A phenylalanine on a helix of the target, surrounded by three antibody light-chain side chains, is the landmark of this site. The target is a carrier domain of the polyketide synthase PksJ from Bacillus subtilis, and the binder is an antibody Fv.

Target sequence: SSLEASLSNMVSAILKVNSEDIDVNTELSEYGFDSVTFTVFTNKINEEFQLELTPTIFFEYGSLHSLAEYLTVEH

Starting design: VH: EVQLVQSGAEVKKPGASVKVSCKASGYTFRAHMIHWVRQAPGQGLEWIGGILPLDGKTYYRRKFQGRVTMTADTSTSTVYMELSSLRSEDTAVYYCARRPDIRERPGIPFAYWGQGTLVTVSS VL: DVQVTQSPSSLSASVGDRVTITCRSSQSLLFGMDLNLLSWYLHKPGKAPQLLIYDASNRESGVPDRFSGSGSGTDFTLTISSLQPEDFATYYCLQYRTYPLTFGQGTKVEIK

Co-folded model of the target and the binder:
Amino acid sequence: SSLEASLSNMVSAILKVNSEDIDVNTELSEYGFDSVTFTVFTNKINEEFQLELTPTIFFEYGSLHSLAEYLTVEH
Amino acid sequence: EVQLVQSGAEVKKPGASVKVSCKASGYTFRAHMIHWVRQAPGQGLEWIGGILPLDGKTYYRRKFQGRVTMTADTSTSTVYMELSSLRSEDTAVYYCARRPDIRERPGIPFAYWGQGTLVTVSS
Amino acid sequence: DVQVTQSPSSLSASVGDRVTITCRSSQSLLFGMDLNLLSWYLHKPGKAPQLLIYDASNRESGVPDRFSGSGSGTDFTLTISSLQPEDFATYYCLQYRTYPLTFGQGTKVEIK
Repeated sequence: SSLEASLSNMVSAILKVNSEDIDVNTELSEYGFDSVTFTVFTNKINEEFQLELTPTIFFEYGSLHSLAEYLTVEH
Repeated sequence: EVQLVQSGAEVKKPGASVKVSCKASGYTFRAHMIHWVRQAPGQGLEWIGGILPLDGKTYYRRKFQGRVTMTADTSTSTVYMELSSLRSEDTAVYYCARRPDIRERPGIPFAYWGQGTLVTVSS
Repeated sequence: DVQVTQSPSSLSASVGDRVTITCRSSQSLLFGMDLNLLSWYLHKPGKAPQLLIYDASNRESGVPDRFSGSGSGTDFTLTISSLQPEDFATYYCLQYRTYPLTFGQGTKVEIK
């Protein structure tokens, strides 16, 4: 989806990997996210979508697919 | 309003299994993780695990790994926690719980709790 | 696993007293730069636990302002500035920095 594409582009920018190499079903921690990079990612999501999420959402929505579904359903 | 309503009390013999239900309402069921917490008599609170109904992903505390199974039925908005090979030490009140309202601060633990289900394991 | 230890295990107090409960974590609960992933709960027999404080210092909606949380890293405090009759209960901290989620052993606040 376009939401998953937008999230993949953010991850690509943060981790400096090609967005084509990002599998939306893979746990983000497997790509080397840590508490700092999760925080940076959350800030970009909040800025882009005008939200007030905290980075602890990744304890529930650990893949781009699950996060995109959450954002679609609730925001 | 968010509500979590659990199944009734159970009495079981050692070695049996118990399956406790938690029916959710007032929110988008599949989008939010449900956690399970228990309290044995005279003991503190203990986290057992949780499930995200959206993808069925489960997290279990290691001491329960192999004995606990959590499942979700989106058609009935119900989460189940099954604990097998019951021992007397498993006697406890079991709670399901969910984080605070999604519009405020997602990912923050346990603002909403079920009423609790007493499971008694005795011979 | 991250262990969290509460102190004291129990205390006796009168209505109007200031009560302080501490929670010490075996590992830092800091997430990123400034988020401390520790919460406080009140629990009475026969009732479900009630969230009081999240992220170390934020009061949950509807919780009276006599409850406050403080601390960072490994050391955290719940303070009840003027104890009320409804505050006699057992209090728990919970770390949610990493799985498994772990509760402190509890602090029972009893009437003197």

Every structure and effect on binding described here comes from computation, not experiment. Numbering runs sequentially along each chain, without an antibody numbering scheme.

At the start, light-chain F31, L37 and Y99 meet that phenylalanine, target F59, while heavy-chain R99 and R30 form salt bridges with target E60 and E69. Each step is compared with the working design, the best so far.

## Step 1: CDR-L1

Problem: The backbone of light-chain G32 hydrogen-bonds to target S35. Is G32L a downgrade?

Solution: Yes, a large predicted downgrade, and glycine stays. The leucine cannot be placed reliably, but this loop may need glycine's small size or flexibility.

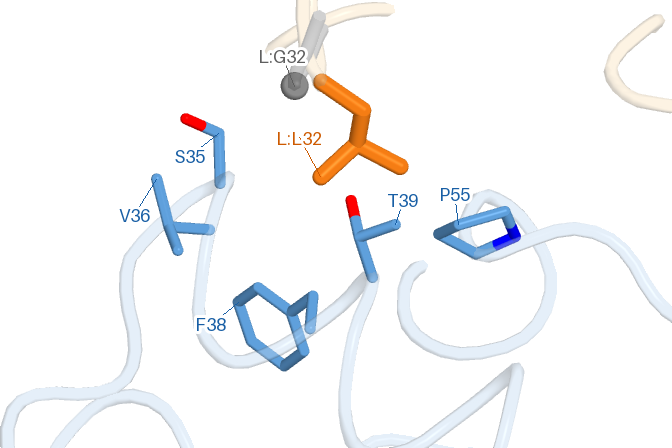
Light-chain G32L near target S35, V36 and F38, with the old residue gray, the new one orange and the target blue. Dashes in these pictures mark polar contacts in a single prediction; the discussion ignores those that don't recur across predictions.

## Step 2: CDR-H1 and CDR-H3

Problem: Heavy-chain A31 makes a backbone hydrogen bond to target Y61. Heavy-chain P106 bonds likewise to target T54 and T56 and rests on L53. Does A31V with P106S bind better or worse?

Solution: Better, by prediction, and both join the working design. Valine keeps the bond and reaches target Y70 and V73, while serine only grazes T54 and T56. The added hydrophobic contact may help, but neither mutation is tested alone.

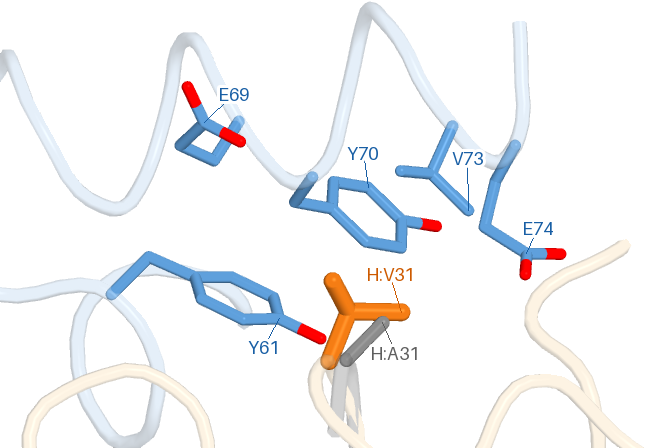
Heavy-chain A31V near target Y61, Y70 and V73.

## Step 3: CDR-H3

Problem: Heavy-chain R105 just brushes target T54. Is there any benefit from R105H?

Solution: No benefit or harm is predicted, so arginine stays. Histidine lies against target E52 and hydrogen-bonds to it, showing that a new bond need not bring a gain.

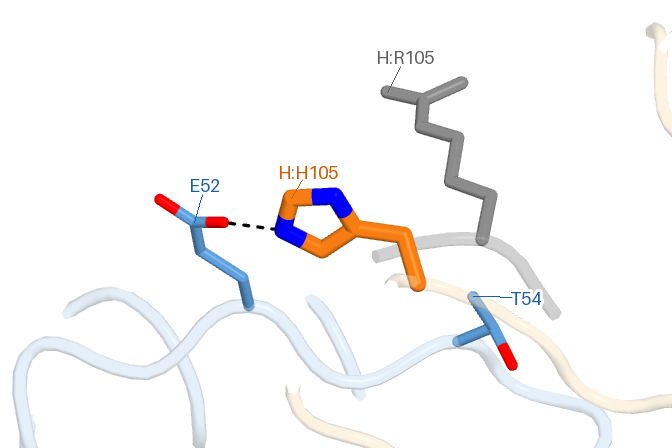
Heavy-chain R105H near target E52 and T54.

## Step 4: CDR-L3

Problem: Light-chain R97 lightly touches target S35 and F59. Would R97F hurt binding?

Solution: No real effect is expected, and it is not kept. The ring only skims target F59, apparently too little for useful aromatic packing.

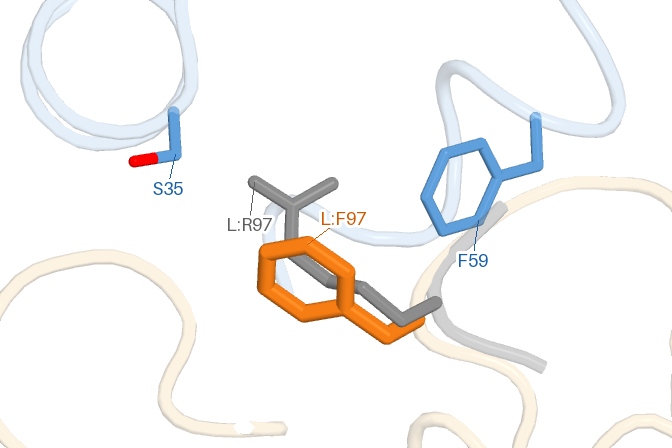
Light-chain R97F near target S35 and F59.

## Step 5: CDR-H3

Problem: Heavy-chain I102 rests against target I57. Should I102P be considered a downgrade?

Solution: No, it is a slight predicted upgrade and is carried forward. Proline touches both target I57 and Y70. Heavy-chain H32 and D101 gain hydrogen bonds to target E74 and Y70, respectively, although the aspartate also nears the like-charged E74. Proline may steady a suitable loop shape.

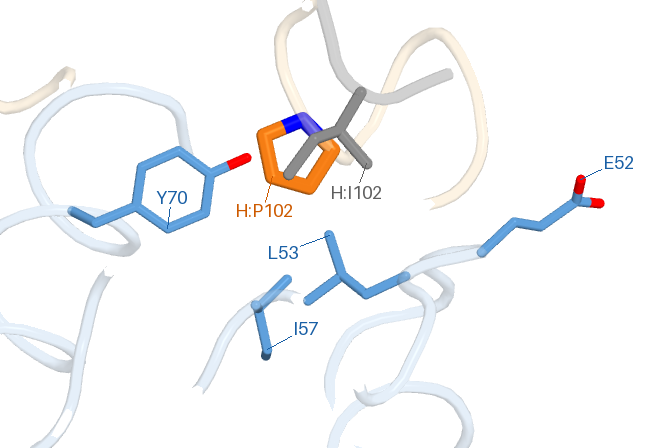
Heavy-chain I102P near target I57 and Y70.

## Step 6: CDR-L3

Problem: Light-chain T98 has no lasting target contact. Does T98N bind better or worse?

Solution: Neither, as modelled, so threonine stays. Asparagine does not engage the target either.

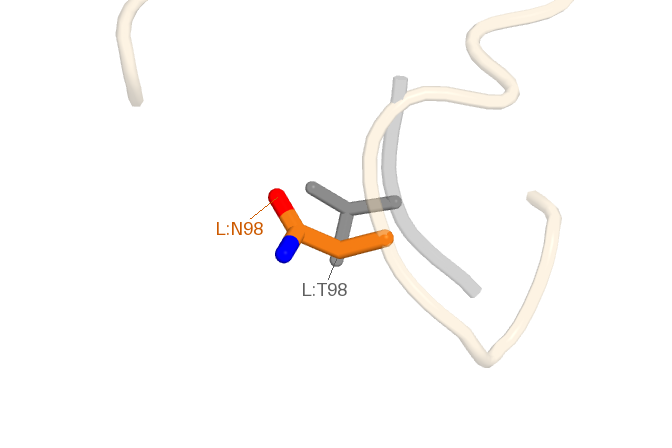
Light-chain T98N, with no target residue close enough to draw.

## Step 7: CDR-H3

Problem: Heavy-chain R103 touches target L53, E74 and H75, forming a salt bridge with E74 and a hydrogen bond to its backbone. Is there any benefit from R103H?

Solution: The prediction shows neither benefit nor harm, and it is set aside. Histidine hydrogen-bonds to target E74, suggesting that the salt bridge is replaceable.

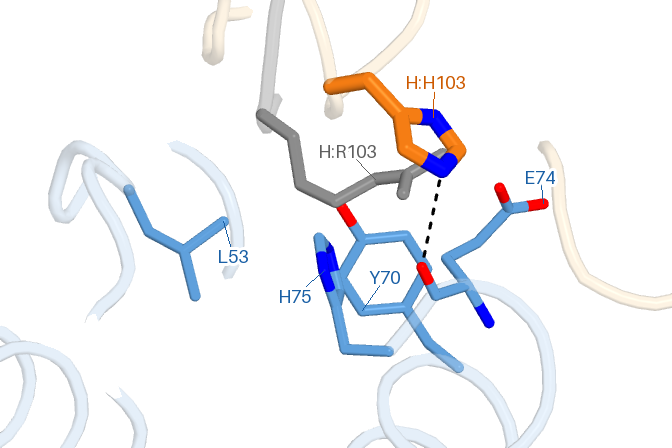
Heavy-chain R103H near target L53, E74 and H75.

## Step 8: CDR-H3 and CDR-L1

Problem: Heavy-chain R103 pairs with target E74, while heavy-chain A111 and light-chain D34 make no stable target contact. Would heavy-chain R103L and A111I with light-chain D34G hurt?

Solution: No, they are predicted to help slightly, and all three are kept. Leucine settles against target L51, L53, Y70 and E74, with a backbone hydrogen bond to Y70. The other two remain out of contact. A nonpolar side chain plausibly suits this largely hydrophobic patch, though the gain belongs to the trio.

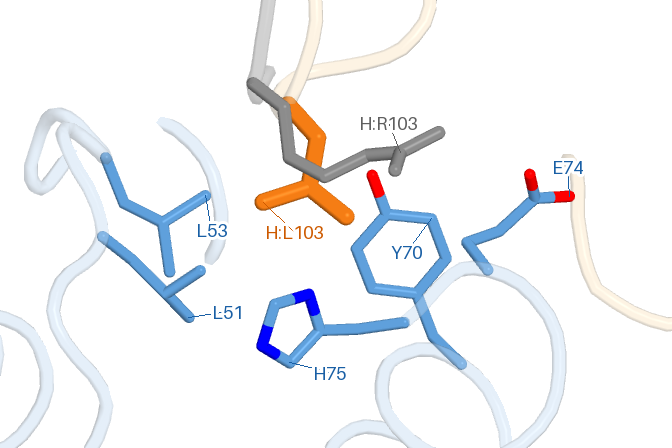
Heavy-chain R103L near target L51, L53 and Y70.

## Step 9: CDR-H3

Problem: Heavy-chain P102 lies against target I57 and Y70. Is P102R a downgrade?

Solution: Yes, a predicted downgrade, so proline stays. Arginine finds no steady partner, and heavy-chain D101 loses its bond to target Y70. Both packing and loop shape probably suffer.

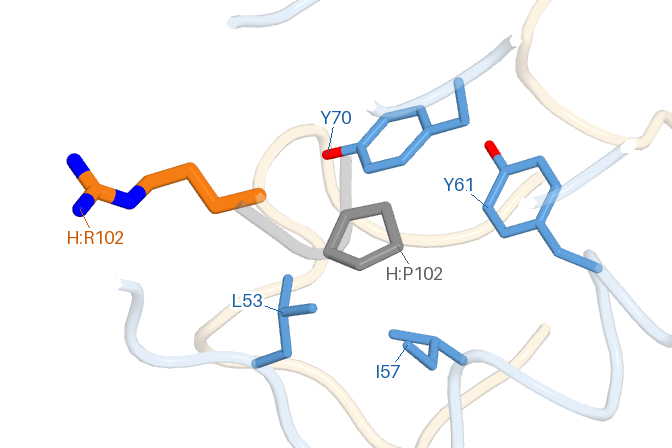
Heavy-chain P102R near target I57 and Y70.

## Step 10: CDR-H3

Problem: Heavy-chain D101 and the G107 backbone hydrogen-bond to target Y70 and T56, respectively, and heavy-chain L103 covers the hydrophobic patch. Is binding better or worse with D101E, L103R and G107S?

Solution: About the same is predicted, and none is kept. Arginine loses hold of the patch, while glutamate and serine each bond to and pack against their predecessors' partners. Gains may offset losses.

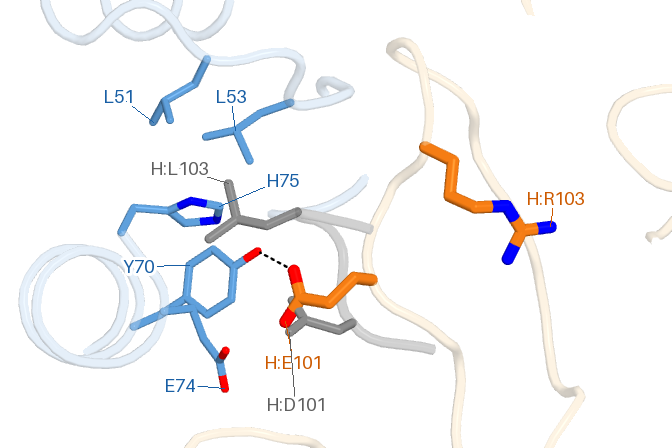
Heavy-chain D101E and L103R near target L53, Y70 and E74.

## Step 11: CDR-H1

Problem: Heavy-chain T28 touches target V73. Is there any benefit from T28M?

Solution: None is computed, nor any harm, so threonine stays. Methionine touches target E74 as well as V73, which apparently adds little.

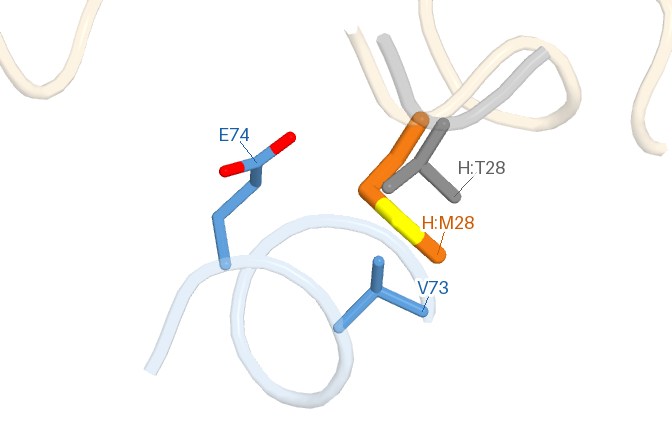
Heavy-chain T28M near target V73 and E74.

## Step 12: CDR-H1 and CDR-H3

Problem: Heavy-chain V31 contacts target Y61, Y70 and V73. Heavy-chain H35 has no regular target partner, and L103 sits on the hydrophobic patch. Would V31F, H35S and L103N hurt?

Solution: Yes, they are predicted to hurt greatly and are dropped. Phenylalanine adds contact with target E69 and E74, and serine makes none. Asparagine bonds to the target E52 backbone and touches L53 and H75, but gives up L51, Y70 and E74. Poorer coverage of the patch is one possible cause, though the effects cannot be separated.

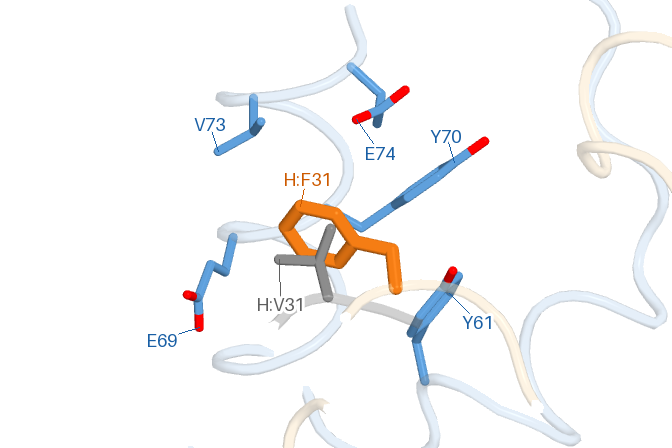
Heavy-chain V31F near target E69, Y70 and V73.

## Step 13: CDR-H1

Problem: Heavy-chain V31 bonds through its backbone to target Y61 and leans on Y70 and V73. Is V31Y a downgrade?

Solution: No, essentially a lateral move in the model, and valine stays. Tyrosine keeps those contacts and adds target E69, which loses its salt bridge to heavy-chain R30. Since a ring fits here, bulk at this position is unlikely to explain step 12.

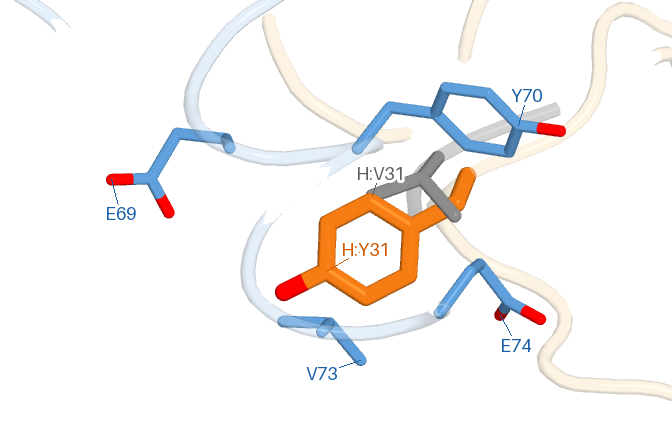
Heavy-chain V31Y near target E69, Y70 and V73.

## Step 14: CDR-H2

Problem: Heavy-chain G56 makes no sustained target contact. Does G56D bind better or worse?

Solution: Neither, by prediction, so glycine stays. Aspartate also finds no partner on the target.

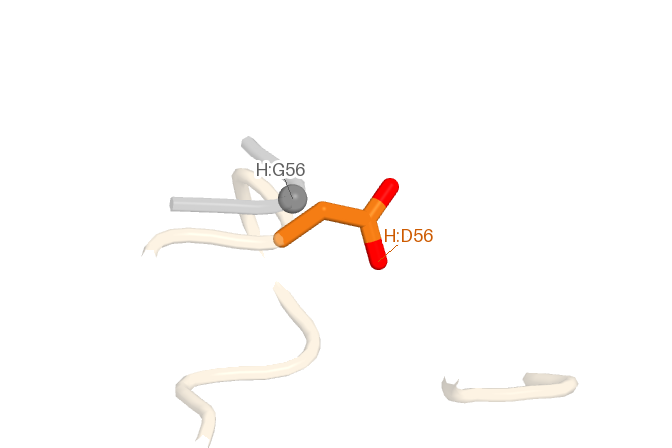
Heavy-chain G56D, with no target residue close enough to draw.

## Step 15: The heavy-chain CDRs

Problem: Heavy-chain T28 touches target V73, while heavy-chain Y59 and D101 hydrogen-bond to target E27 and Y70. Is there any benefit from T28W, Y59S and D101I?

Solution: None. They are a large predicted liability and are discarded. Tryptophan still touches target V73, but both hydrogen bonds vanish, and heavy-chain P102 leaves target I57 and Y70. Lost bonds and a disturbed CDR-H3 may be responsible, though no single mutation can be blamed.

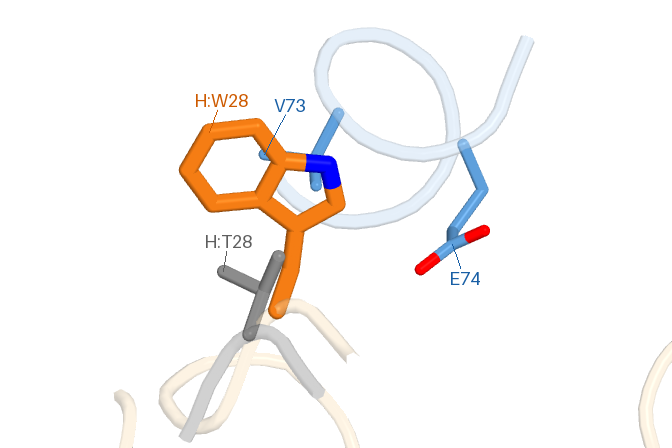
Heavy-chain T28W near target V73 and E74.

## Step 16: CDR-H3

Problem: Heavy-chain L103 nestles against target L51, L53, Y70 and E74. Would L103K hurt?

Solution: Yes, it is predicted to hurt, so leucine stays. Lysine keeps the backbone bond to target Y70 and gains a salt bridge with E74, but no longer packs against L51, L53 or Y70. The bridge apparently cannot repay that loss. Arginine is tolerated in other designs, so charge alone is an unlikely explanation.

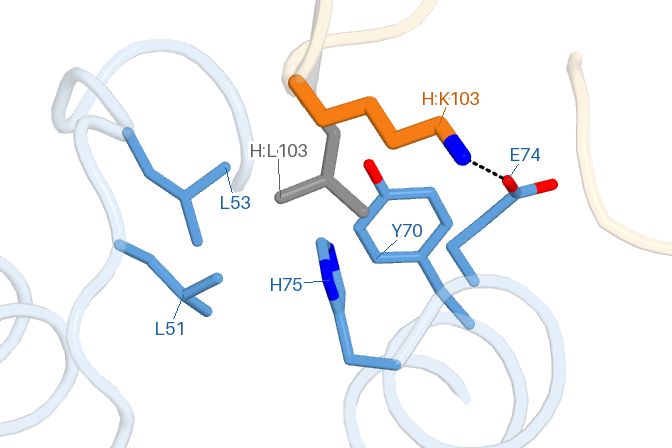
Heavy-chain L103K near target L51, L53, Y70 and E74.

## Step 17: CDR-L1

Problem: Light-chain M33 has no persistent target contact. Should M33L be considered a downgrade?

Solution: No, it is a predicted upgrade and joins the working design. Leucine makes no steady contact either. Heavy-chain L103 and S106 gain contact with target L71 and L53, but they also do so in step 11 without benefit, so the contacts do not explain this result.

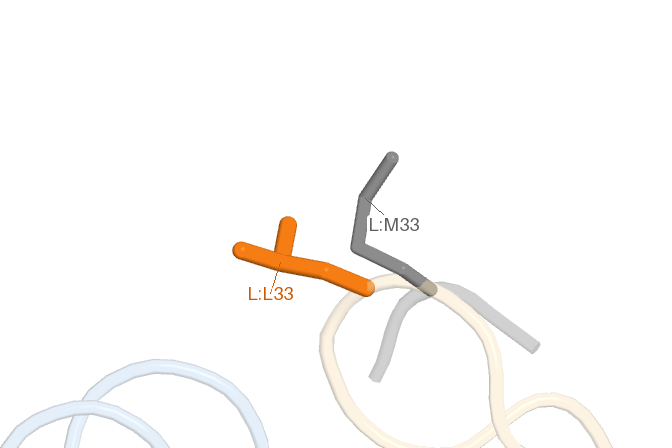
Light-chain M33L, with no target residue close enough to draw.

## Step 18: CDR-H1 and CDR-H3

Problem: Heavy-chain V31, P102 and L103 surround target Y70 and reach V73, I57 and the hydrophobic patch, respectively. Is binding better or worse with V31L, P102R and L103A?

Solution: Much worse, by prediction, and none is kept. Leucine retains valine's contacts and adds target E69. Arginine trades proline's packing for a salt bridge with target E74, and alanine touches only E52 and L53. Lost CDR-H3 packing is a likely cause, consistent with steps 9 and 16.

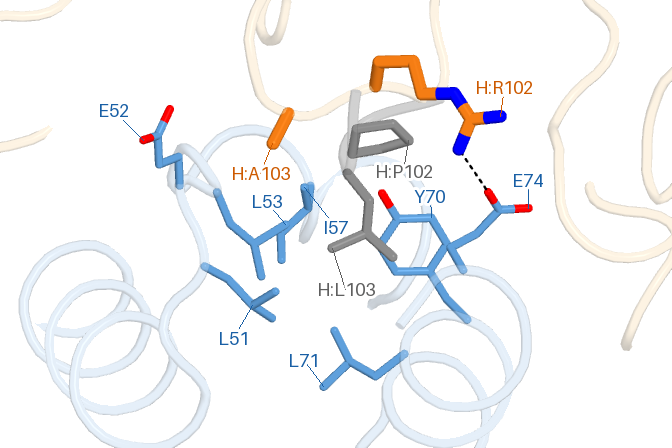
Heavy-chain L103A and P102R near target L53, I57, Y70 and E74.

## The resulting design

The best design is the one from step 17, predicted to bind far better than the start. It carries heavy-chain A31V, I102P, R103L, P106S and A111I, with light-chain M33L and D34G.

Final design: VH: EVQLVQSGAEVKKPGASVKVSCKASGYTFRVHMIHWVRQAPGQGLEWIGGILPLDGKTYYRRKFQGRVTMTADTSTSTVYMELSSLRSEDTAVYYCARRPDPLERSGIPFIYWGQGTLVTVSS VL: DVQVTQSPSSLSASVGDRVTITCRSSQSLLFGLGLNLLSWYLHKPGKAPQLLIYDASNRESGVPDRFSGSGSGTDFTLTISSLQPEDFATYYCLQYRTYPLTFGQGTKVEIK

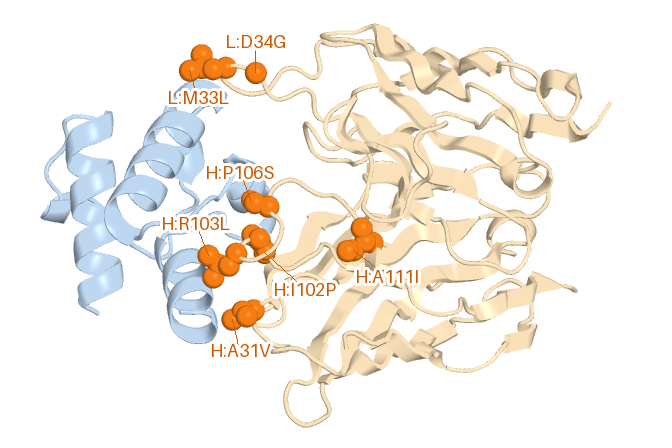
The whole final complex, with the target pale blue, the binder pale orange and side chains that differ from the start as orange spheres.

## What this target wants

The predictions favor nonpolar packing around target Y70: valine at heavy-chain 31 (tyrosine is tolerated), proline at 102 against target I57, and leucine at 103 across target L51, L53 and L71. Polar contacts border this core. Heavy-chain D101, H32 and S106 hydrogen-bond to target Y70, E74 and T54, respectively, and heavy-chain R30 pairs with target E69.

The favored designs also keep aromatic and aliphatic side chains, light-chain F31, L37 and Y99, around target F59. Glycine is preferred to leucine at light-chain 32, beside target S35, while leucine is preferred to methionine at 33, apparently for indirect reasons.

The predictions argue against bulk at light-chain 32, arginine at heavy-chain 102, and trading CDR-H3's hydrophobic contacts for a salt bridge with target E74.